# Mutating a minibinder against a sulfurtransferase

The target is a sulfurtransferase.

Target sequence: MAVPALTDPLVSPLWLRAMLGRPDVKLVDASWHMPAAKRDAKAEFAAKRIPGAVFFDIDGISDPDTDLPHMLPSPQGFAAAVSALGIGSADAVVVYDSTGLFSAARAWWMFRVFGHDDVYVLDGGLPGWIAAGGELASGTPEAPARAAFRAQYRADMVRSADDLKTNLETGAEQVLDARAAARFTGSVPEPRAGLRSGHIPGARNLPFNELLASETQQMLEGEALRARYMAAGIDLSRPVVTSCGSGVTAAVLALGLHRLGVSDVALYDGSWTEWGGREDLPLETGNAA

Starting minibinder: MNIETATREELLLAMYEKAEALYRKARAEKGEKGYVEPSDFPGDPKILAEVERLKAAADKRLQ

Structure prediction before any mutation:
Amino acid sequence: MAVPALTDPLVSPLWLRAMLGRPDVKLVDASWHMPAAKRDAKAEFAAKRIPGAVFFDIDGISDPDTDLPHMLPSPQGFAAAVSALGIGSADAVVVYDSTGLFSAARAWWMFRVFGHDDVYVLDGGLPGWIAAGGELASGTPEAPARAAFRAQYRADMVRSADDLKTNLETGAEQVLDARAAARFTGSVPEPRAGLRSGHIPGARNLPFNELLASETQQMLEGEALRARYMAAGIDLSRPVVTSCGSGVTAAVLALGLHRLGVSDVALYDGSWTEWGGREDLPLETGNAA
Amino acid sequence: MNIETATREELLLAMYEKAEALYRKARAEKGEKGYVEPSDFPGDPKILAEVERLKAAADKRLQ
Repeated sequence: MAVPALTDPLVSPLWLRAMLGRPDVKLVDASWHMPAAKRDAKAEFAAKRIPGAVFFDIDGISDPDTDLPHMLPSPQGFAAAVSALGIGSADAVVVYDSTGLFSAARAWWMFRVFGHDDVYVLDGGLPGWIAAGGELASGTPEAPARAAFRAQYRADMVRSADDLKTNLETGAEQVLDARAAARFTGSVPEPRAGLRSGHIPGARNLPFNELLASETQQMLEGEALRARYMAAGIDLSRPVVTSCGSGVTAAVLALGLHRLGVSDVALYDGSWTEWGGREDLPLETGNAA
Repeated sequence: MNIETATREELLLAMYEKAEALYRKARAEKGEKGYVEPSDFPGDPKILAEVERLKAAADKRLQ
């Protein structure tokens, strides 16, 4: 490993400042914005980034053979993409986004799904880095030298619609939905046309922003973080599957569980975009049971 | 830890632990009021110097 195994998946701007410029530490801007925001994450990266960062295109590093958004690429597709970004299997990877803690969690989860555990998220993201007095870079980034990344797919970290359908009968895993409460209950229509409103039967709801400090978008820690999951009705000693609209914010819930030392966590990658669009799958509305 | 004989991995872990402890202390004192800023470290110049010393020693192991 490029650095010793760290105990917290979130790392500070102070530590990162000390680690910048090291050839075995790779910095990834995984900024992504909802289409309605009308922002261009790649253009923003070119204008303002942490020195040495490469851009991880969440929409581009995805399965090209589906209409579902941001579905995981093949292991070969992921390996090729991150190798082209200069990221090798021996590197420590630090991921951030321009929001604070949002899409960075998705990229973090993707690295782990493909067998790379030496991956961390910058606490407070780009805003936290700037506030801590971190230096910034701008302009056309230098093309990194290609590296060698080997992907080893971890099926146990991913769930399909069929897996969740089976789970309706077995009850083996707790489904935790990261969407806003109004979408979970079905009291507002889904933003994407053609989707039913509601949630996967038996799911619990924990809107992902409830894991974050409201002023800074920094993830809670310790007992405060644990309490959020328990208040949502989650038994931290049992397996959890996280879900959301399209697989981005479900990763924030997965990161929080990982921070608490919960190891039996998977993500339903298709999320509500898939489930809500399939007439053959059951749903519930209203508050969690 | 003996900096003269410590491995690169030991030095990097020690640097991590000191940097994170300093940051978390500042963050706890700040609460939810805002991000940690450089002014939030005025009481611990020796710890910052130790983080830099550990980094320099670890970098020297790459030579």

Every structure and binding outcome here is a computed prediction, not a measurement.

## R to I at position 8, V to A at position 51

The binder bearing these mutations is predicted to engage the target far less tightly than the starting design, our initial baseline. Binder R8, in the first helix, forms a salt bridge with target D24, despite sitting near the similarly charged target R22. Isoleucine cannot supply that bridge. Binder V51, in the second helix, has no stable target contact to lose. The variant has no reliable pose, so the cause is unclear.

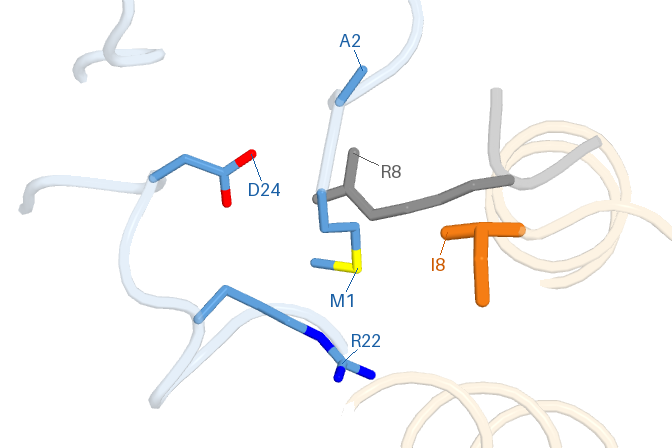
R to I at position 8 near target R22 and D24, with the old side chain gray, the new one orange and target residues blue. These views use one predicted model apiece and draw its polar contacts as dashes; the description keeps to bonds found in a majority of the models.

## E to M at position 9, E to W at position 32

The bottom line on this pair is much poorer predicted binding. In the baseline, binder E9 rests against target P4, and binder E32, in the loop between the helices, meets target A213. Both mutations trade a negative charge for a hydrophobic side chain. That might seem to suit proline and alanine, but no dependable pose emerges.

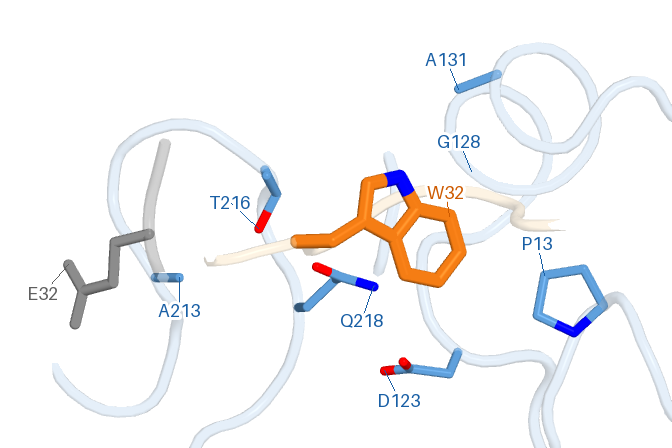
E to W at position 32, overlaid on the baseline pose near target A213, T216 and Q218.

## A to V at position 19, R to H at position 27

As far as predicted binding goes, this design is strongly detrimental. Binder A19 nestles against target L14 and W15, where a branched valine may be cramped. Binder R27, further along the first helix, forms a salt bridge with target D123, lies against Q218 and hydrogen-bonds to the M219 backbone. Histidine is shorter and mostly neutral. Either mutation could be responsible, and the modelled complex is too uncertain to inspect.

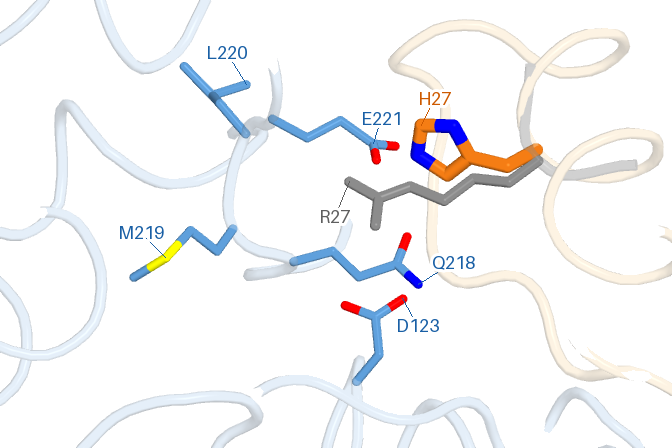
R to H at position 27, overlaid on the baseline pose near target D123, Q218 and M219.

## R to T at position 27, Y to Q at position 35

Judged against the baseline, this variant's predicted hold is far looser. Threonine lacks the reach and charge of binder R27. Binder Y35, in the loop, lies across target P127, G128, A131, T216 and Q218 and hydrogen-bonds to the T216 backbone. Glutamine can hydrogen-bond but offers no broad, flat ring. Two well-connected residues go at once, and no convincing pose remains.

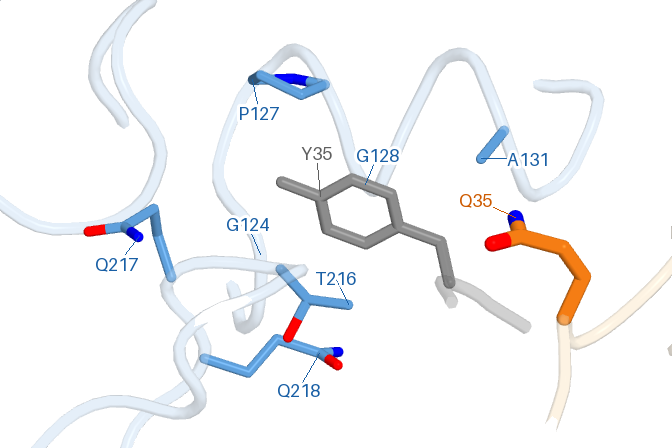
Y to Q at position 35, overlaid on the baseline pose near target P127, G128, A131 and T216.

## E to N at position 20, L to A at position 48

With these mutations, the binder is expected to engage less tightly than the baseline. Binder E20 hydrogen-bonds to the side chain and backbone of target S12, whereas the shorter, neutral asparagine only grazes D8 and S12. On the second helix, binder L48 leans on target L14, a contact alanine does not maintain. Either loss could matter.

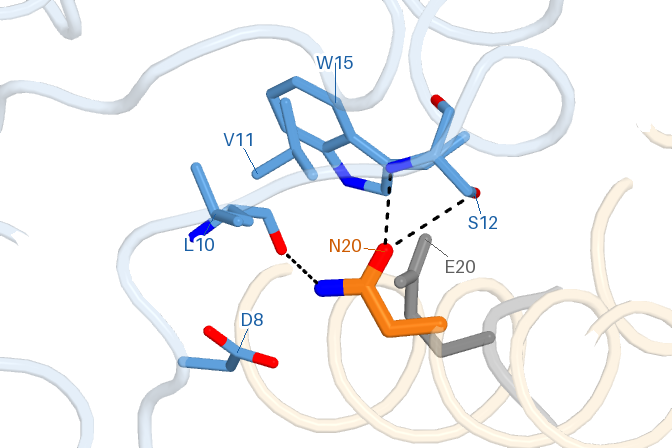
E to N at position 20 beside target D8, S12 and W15.

## Y to L at position 23, P to L at position 38

The predicted result is much poorer binding. Binder Y23 sits against target S12 and P13 and hydrogen-bonds to D123 and Q218, which leucine's side chain cannot do. Binder P38 touches target A132 and may also stiffen the loop. The variant yields no trustworthy pose, so these explanations remain inferences.

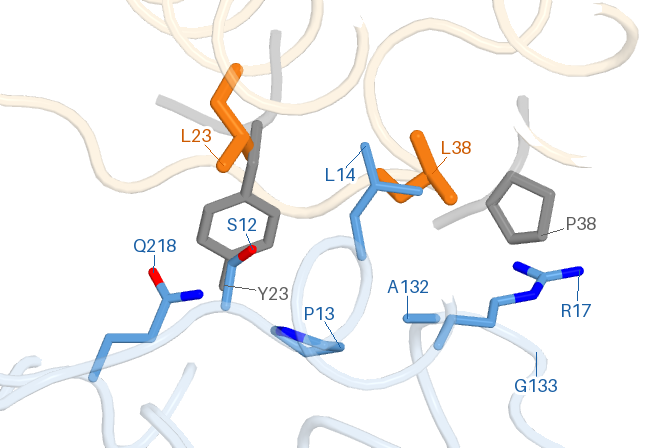
Y to L at position 23 and P to L at position 38, with target S12, P13, A132 and Q218.

## A to S at position 19, F to Y at position 41

For predicted binding, these mutations are beneficial, and the design becomes the baseline. Each adds a hydroxyl while keeping the old contacts: binder S19 with target L14 and W15, and binder Y41, in the loop, with L14.

The gains appear elsewhere. Binder Y16 hydrogen-bonds to the target T7 backbone, binder Y23 settles against target D123, and binder R27 meets target E221. The pair may subtly adjust how the binder sits, though neither mutation can be credited alone.

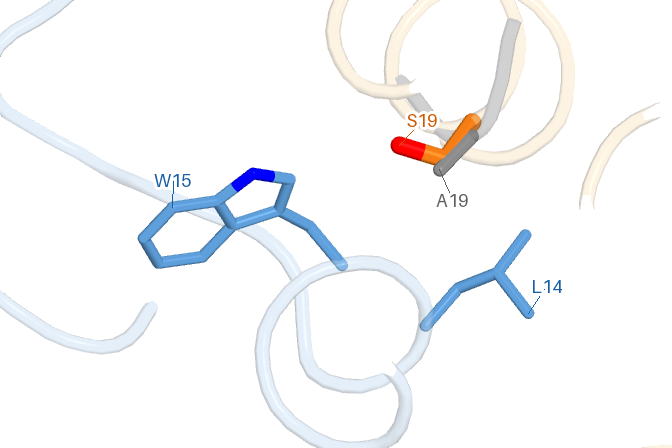
A to S at position 19 against target L14 and W15.

## R to W at position 27, P to N at position 38

Compared with the new baseline, the modelled hold is far looser. Binder R27 now makes salt bridges with target D123 and E221, an acidic setting that seems ill-suited to a bulky, uncharged tryptophan. Asparagine gives up the rigid ring that binder P38 presents to target A132. With no credible pose, their effects cannot be separated.

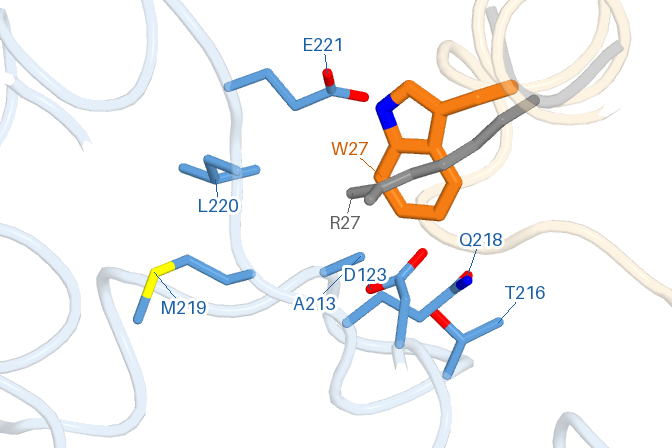
R to W at position 27, overlaid on the baseline pose near target D123, Q218 and E221.

## V to I at position 51

The binder carrying this mutation is predicted to engage more tightly, and it becomes the baseline. Binder V51 has no lasting target contact, while the slightly larger isoleucine just brushes target L14. It may help fill out the hydrophobic surface there. The contacts explain little, however, especially as the hydrogen bond from binder Y16 to target T7 drops out.

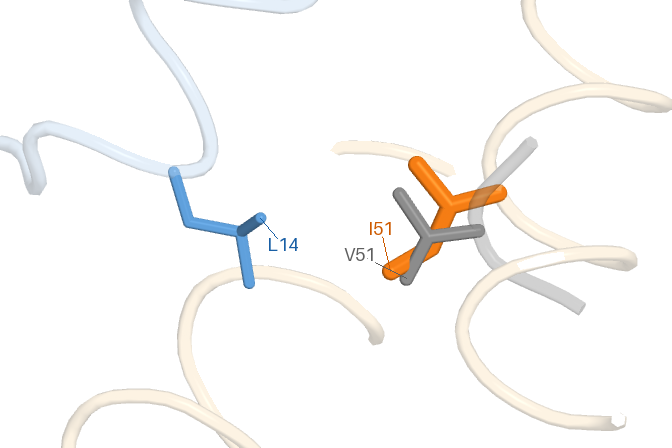
V to I at position 51 near target L14.

## P to E at position 45, K to R at position 55

The bottom line is greatly improved predicted binding, and both mutations join the baseline. Binder position 45 makes no stable target contact before or after, so any effect may come through the second helix's structure or charge. Binder K55 touches target A18, and arginine extends this contact to R22 despite their matching charges.

Binder L62 also meets target P23, and binder R8 no longer sits close to target R22. Better seating of the second helix is plausible, but we cannot tell which mutation provides it.

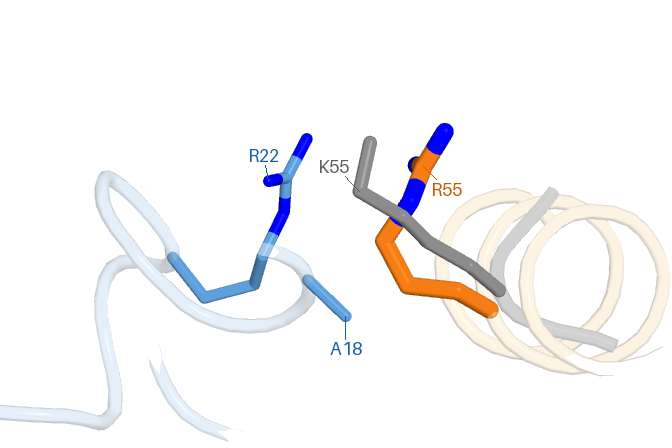
K to R at position 55 beside target A18 and R22.

## S to L at position 19, Y to W at position 23

In the prediction, this combination is highly detrimental. Binder L19 still touches target L14 and W15. Binder W23 keeps the hydrogen bond to target D123 and reaches L14 and A132, but loses the bond to Q218. Although the binder's loop gains hydrogen bonds, binder R27 parts from target E221 and binder L48 from target L14. The added bulk may displace the surrounding contacts.

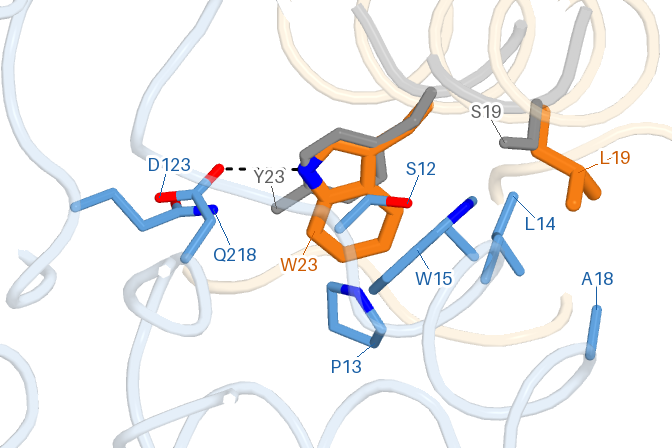
S to L at position 19 and Y to W at position 23, with target L14, W15, D123 and Q218.

## E to D at position 20

Against the baseline, this variant's computed hold is looser. Aspartate retains the charge of binder E20 but is one carbon shorter, and it has no stable target contact. The hydrogen bonds to target S12 disappear, as does the contact between binder L62 and target P23. Together with the earlier asparagine, this suggests that reach matters here.

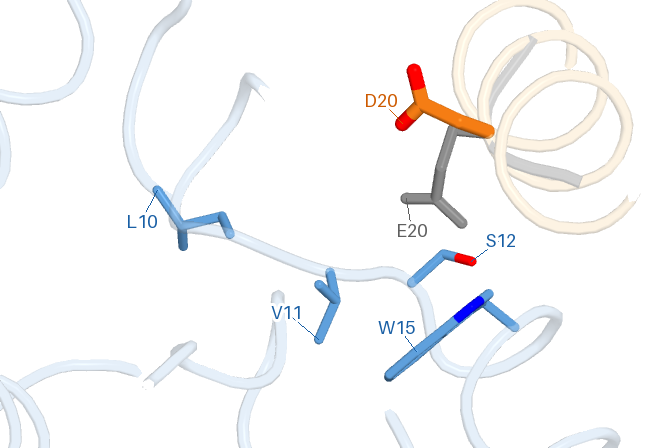
E to D at position 20 near target S12 and W15.

## E to M at position 9, E to R at position 32

This binder is predicted to engage far less tightly than the baseline. Binder position 9 leaves target P4 for G139, hinting at a shifted pose. Binder R32 loses glutamate's contact with target A213, though neighboring K33 finds target E215. Binder R27 also loses its salt bridge to target E221. Methionine at position 9 has now appeared twice, each time alongside a change at 32, so neither position can be singled out.

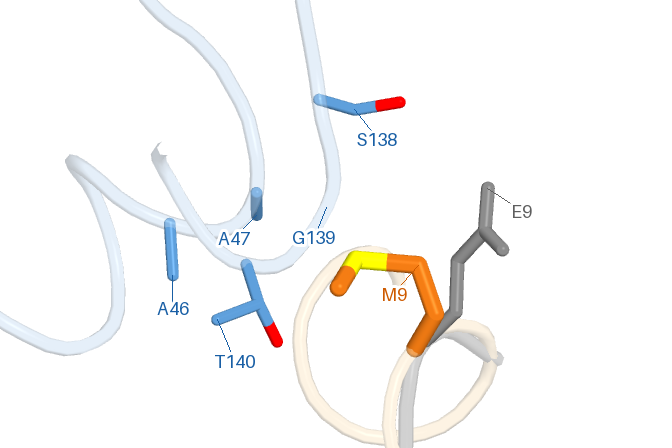
E to M at position 9, with the old binder overlaid on the new pose near target S138, G139 and T140.

## S to L at position 19

The verdict on this mutation alone is much poorer predicted binding. Binder L19 keeps target L14 but loses W15. Along the first helix, binder R8, L12 and M15 lose their contacts with target D24, M19 and A18, respectively. Leucine seems to act as a wedge where alanine and serine fit, which could also explain the earlier designs with valine or leucine here.

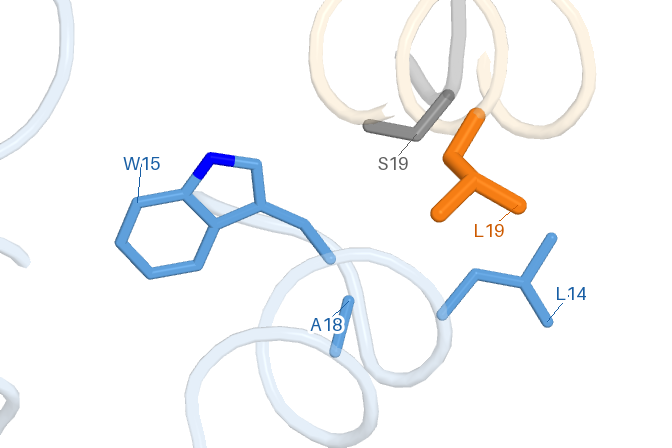
S to L at position 19 against target L14, W15 and A18.

## L to F at position 13, R to D at position 55

As far as modelled binding goes, this pair is detrimental. Binder F13 makes firmer contact with target P4 than leucine does, and binder D55 turns the charge repulsion with target R22 into a salt bridge. Both sound helpful, but arginine's packing against target A18 and R22 is lost, along with binder L62's contact with target P23. Packing may outweigh charge at position 55, though phenylalanine could also be responsible.

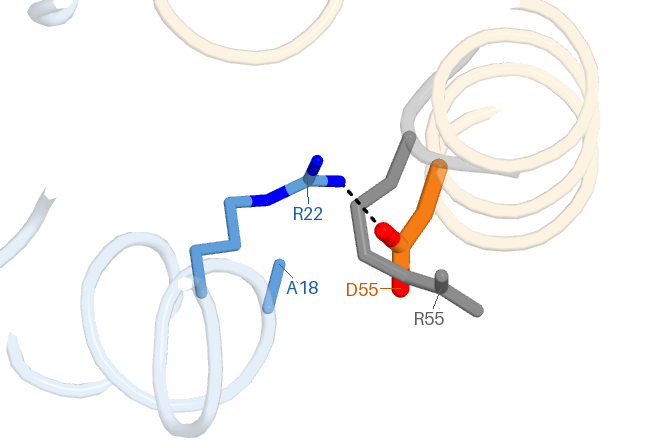
R to D at position 55 beside target A18 and R22.

## R to Y at position 8, Y to L at position 23

Relative to the baseline, the predicted hold is far looser. Binder Y8 touches target M1 and D24, replacing the D24 salt bridge with a hydrogen bond. Binder L23 only skims target S12, giving up tyrosine's contacts with P13, D123 and Q218. Binder E20 also loses its hydrogen bonds to target S12. The damage around position 23 looks substantial, but position 8 may contribute too.

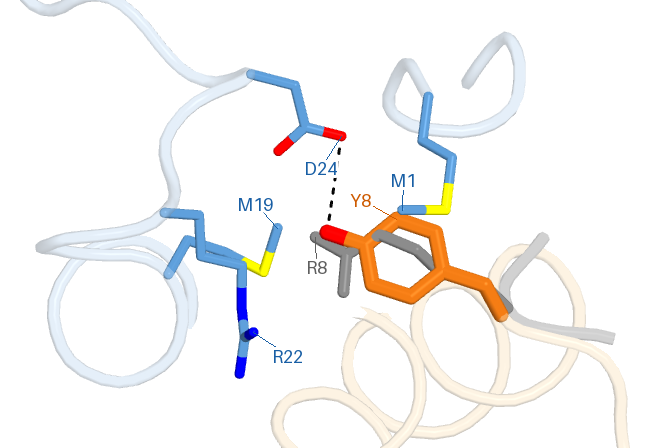
R to Y at position 8 near target M1, R22 and D24.

## The resulting design

The best design carries A to S at position 19, F to Y at position 41, P to E at position 45, V to I at position 51 and K to R at position 55. It is predicted to bind far better than the starting design, with a confidently modelled interface.

Final sequence: MNIETATREELLLAMYEKSEALYRKARAEKGEKGYVEPSDYPGDEKILAEIERLRAAADKRLQ

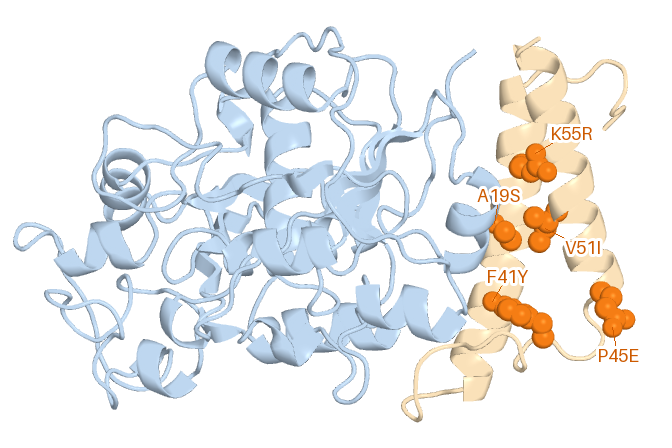
The final complex, with the target pale blue, the binder pale orange and side chains that differ from the start as orange spheres.

## What this target wants

The predictions favor a binder whose first helix lies close against target L14 and W15. That calls for alanine or serine at position 19, and hydrophobic side chains around target L14 at binder positions 22, 41, 48 and 51. Position 20 favors a glutamate long enough to reach target S12.

Mostly on the evidence of paired mutations, the models also favor keeping binder Y23 for target D123 and Q218, binder R27 for target D123 and E221, and binder R8 for target D24. In the loop, binder Y35 covers the patch around target P127, and binder P38 meets target A132. On the second helix, binder R55 packs against target A18 and R22 while binder D59 supplies the opposite charge.

The predictions argue against bulk at position 19, shorter side chains at position 20, and replacing E9 and E32 together. They also caution against accepting a new salt bridge or a larger ring at the cost of contacts already in place.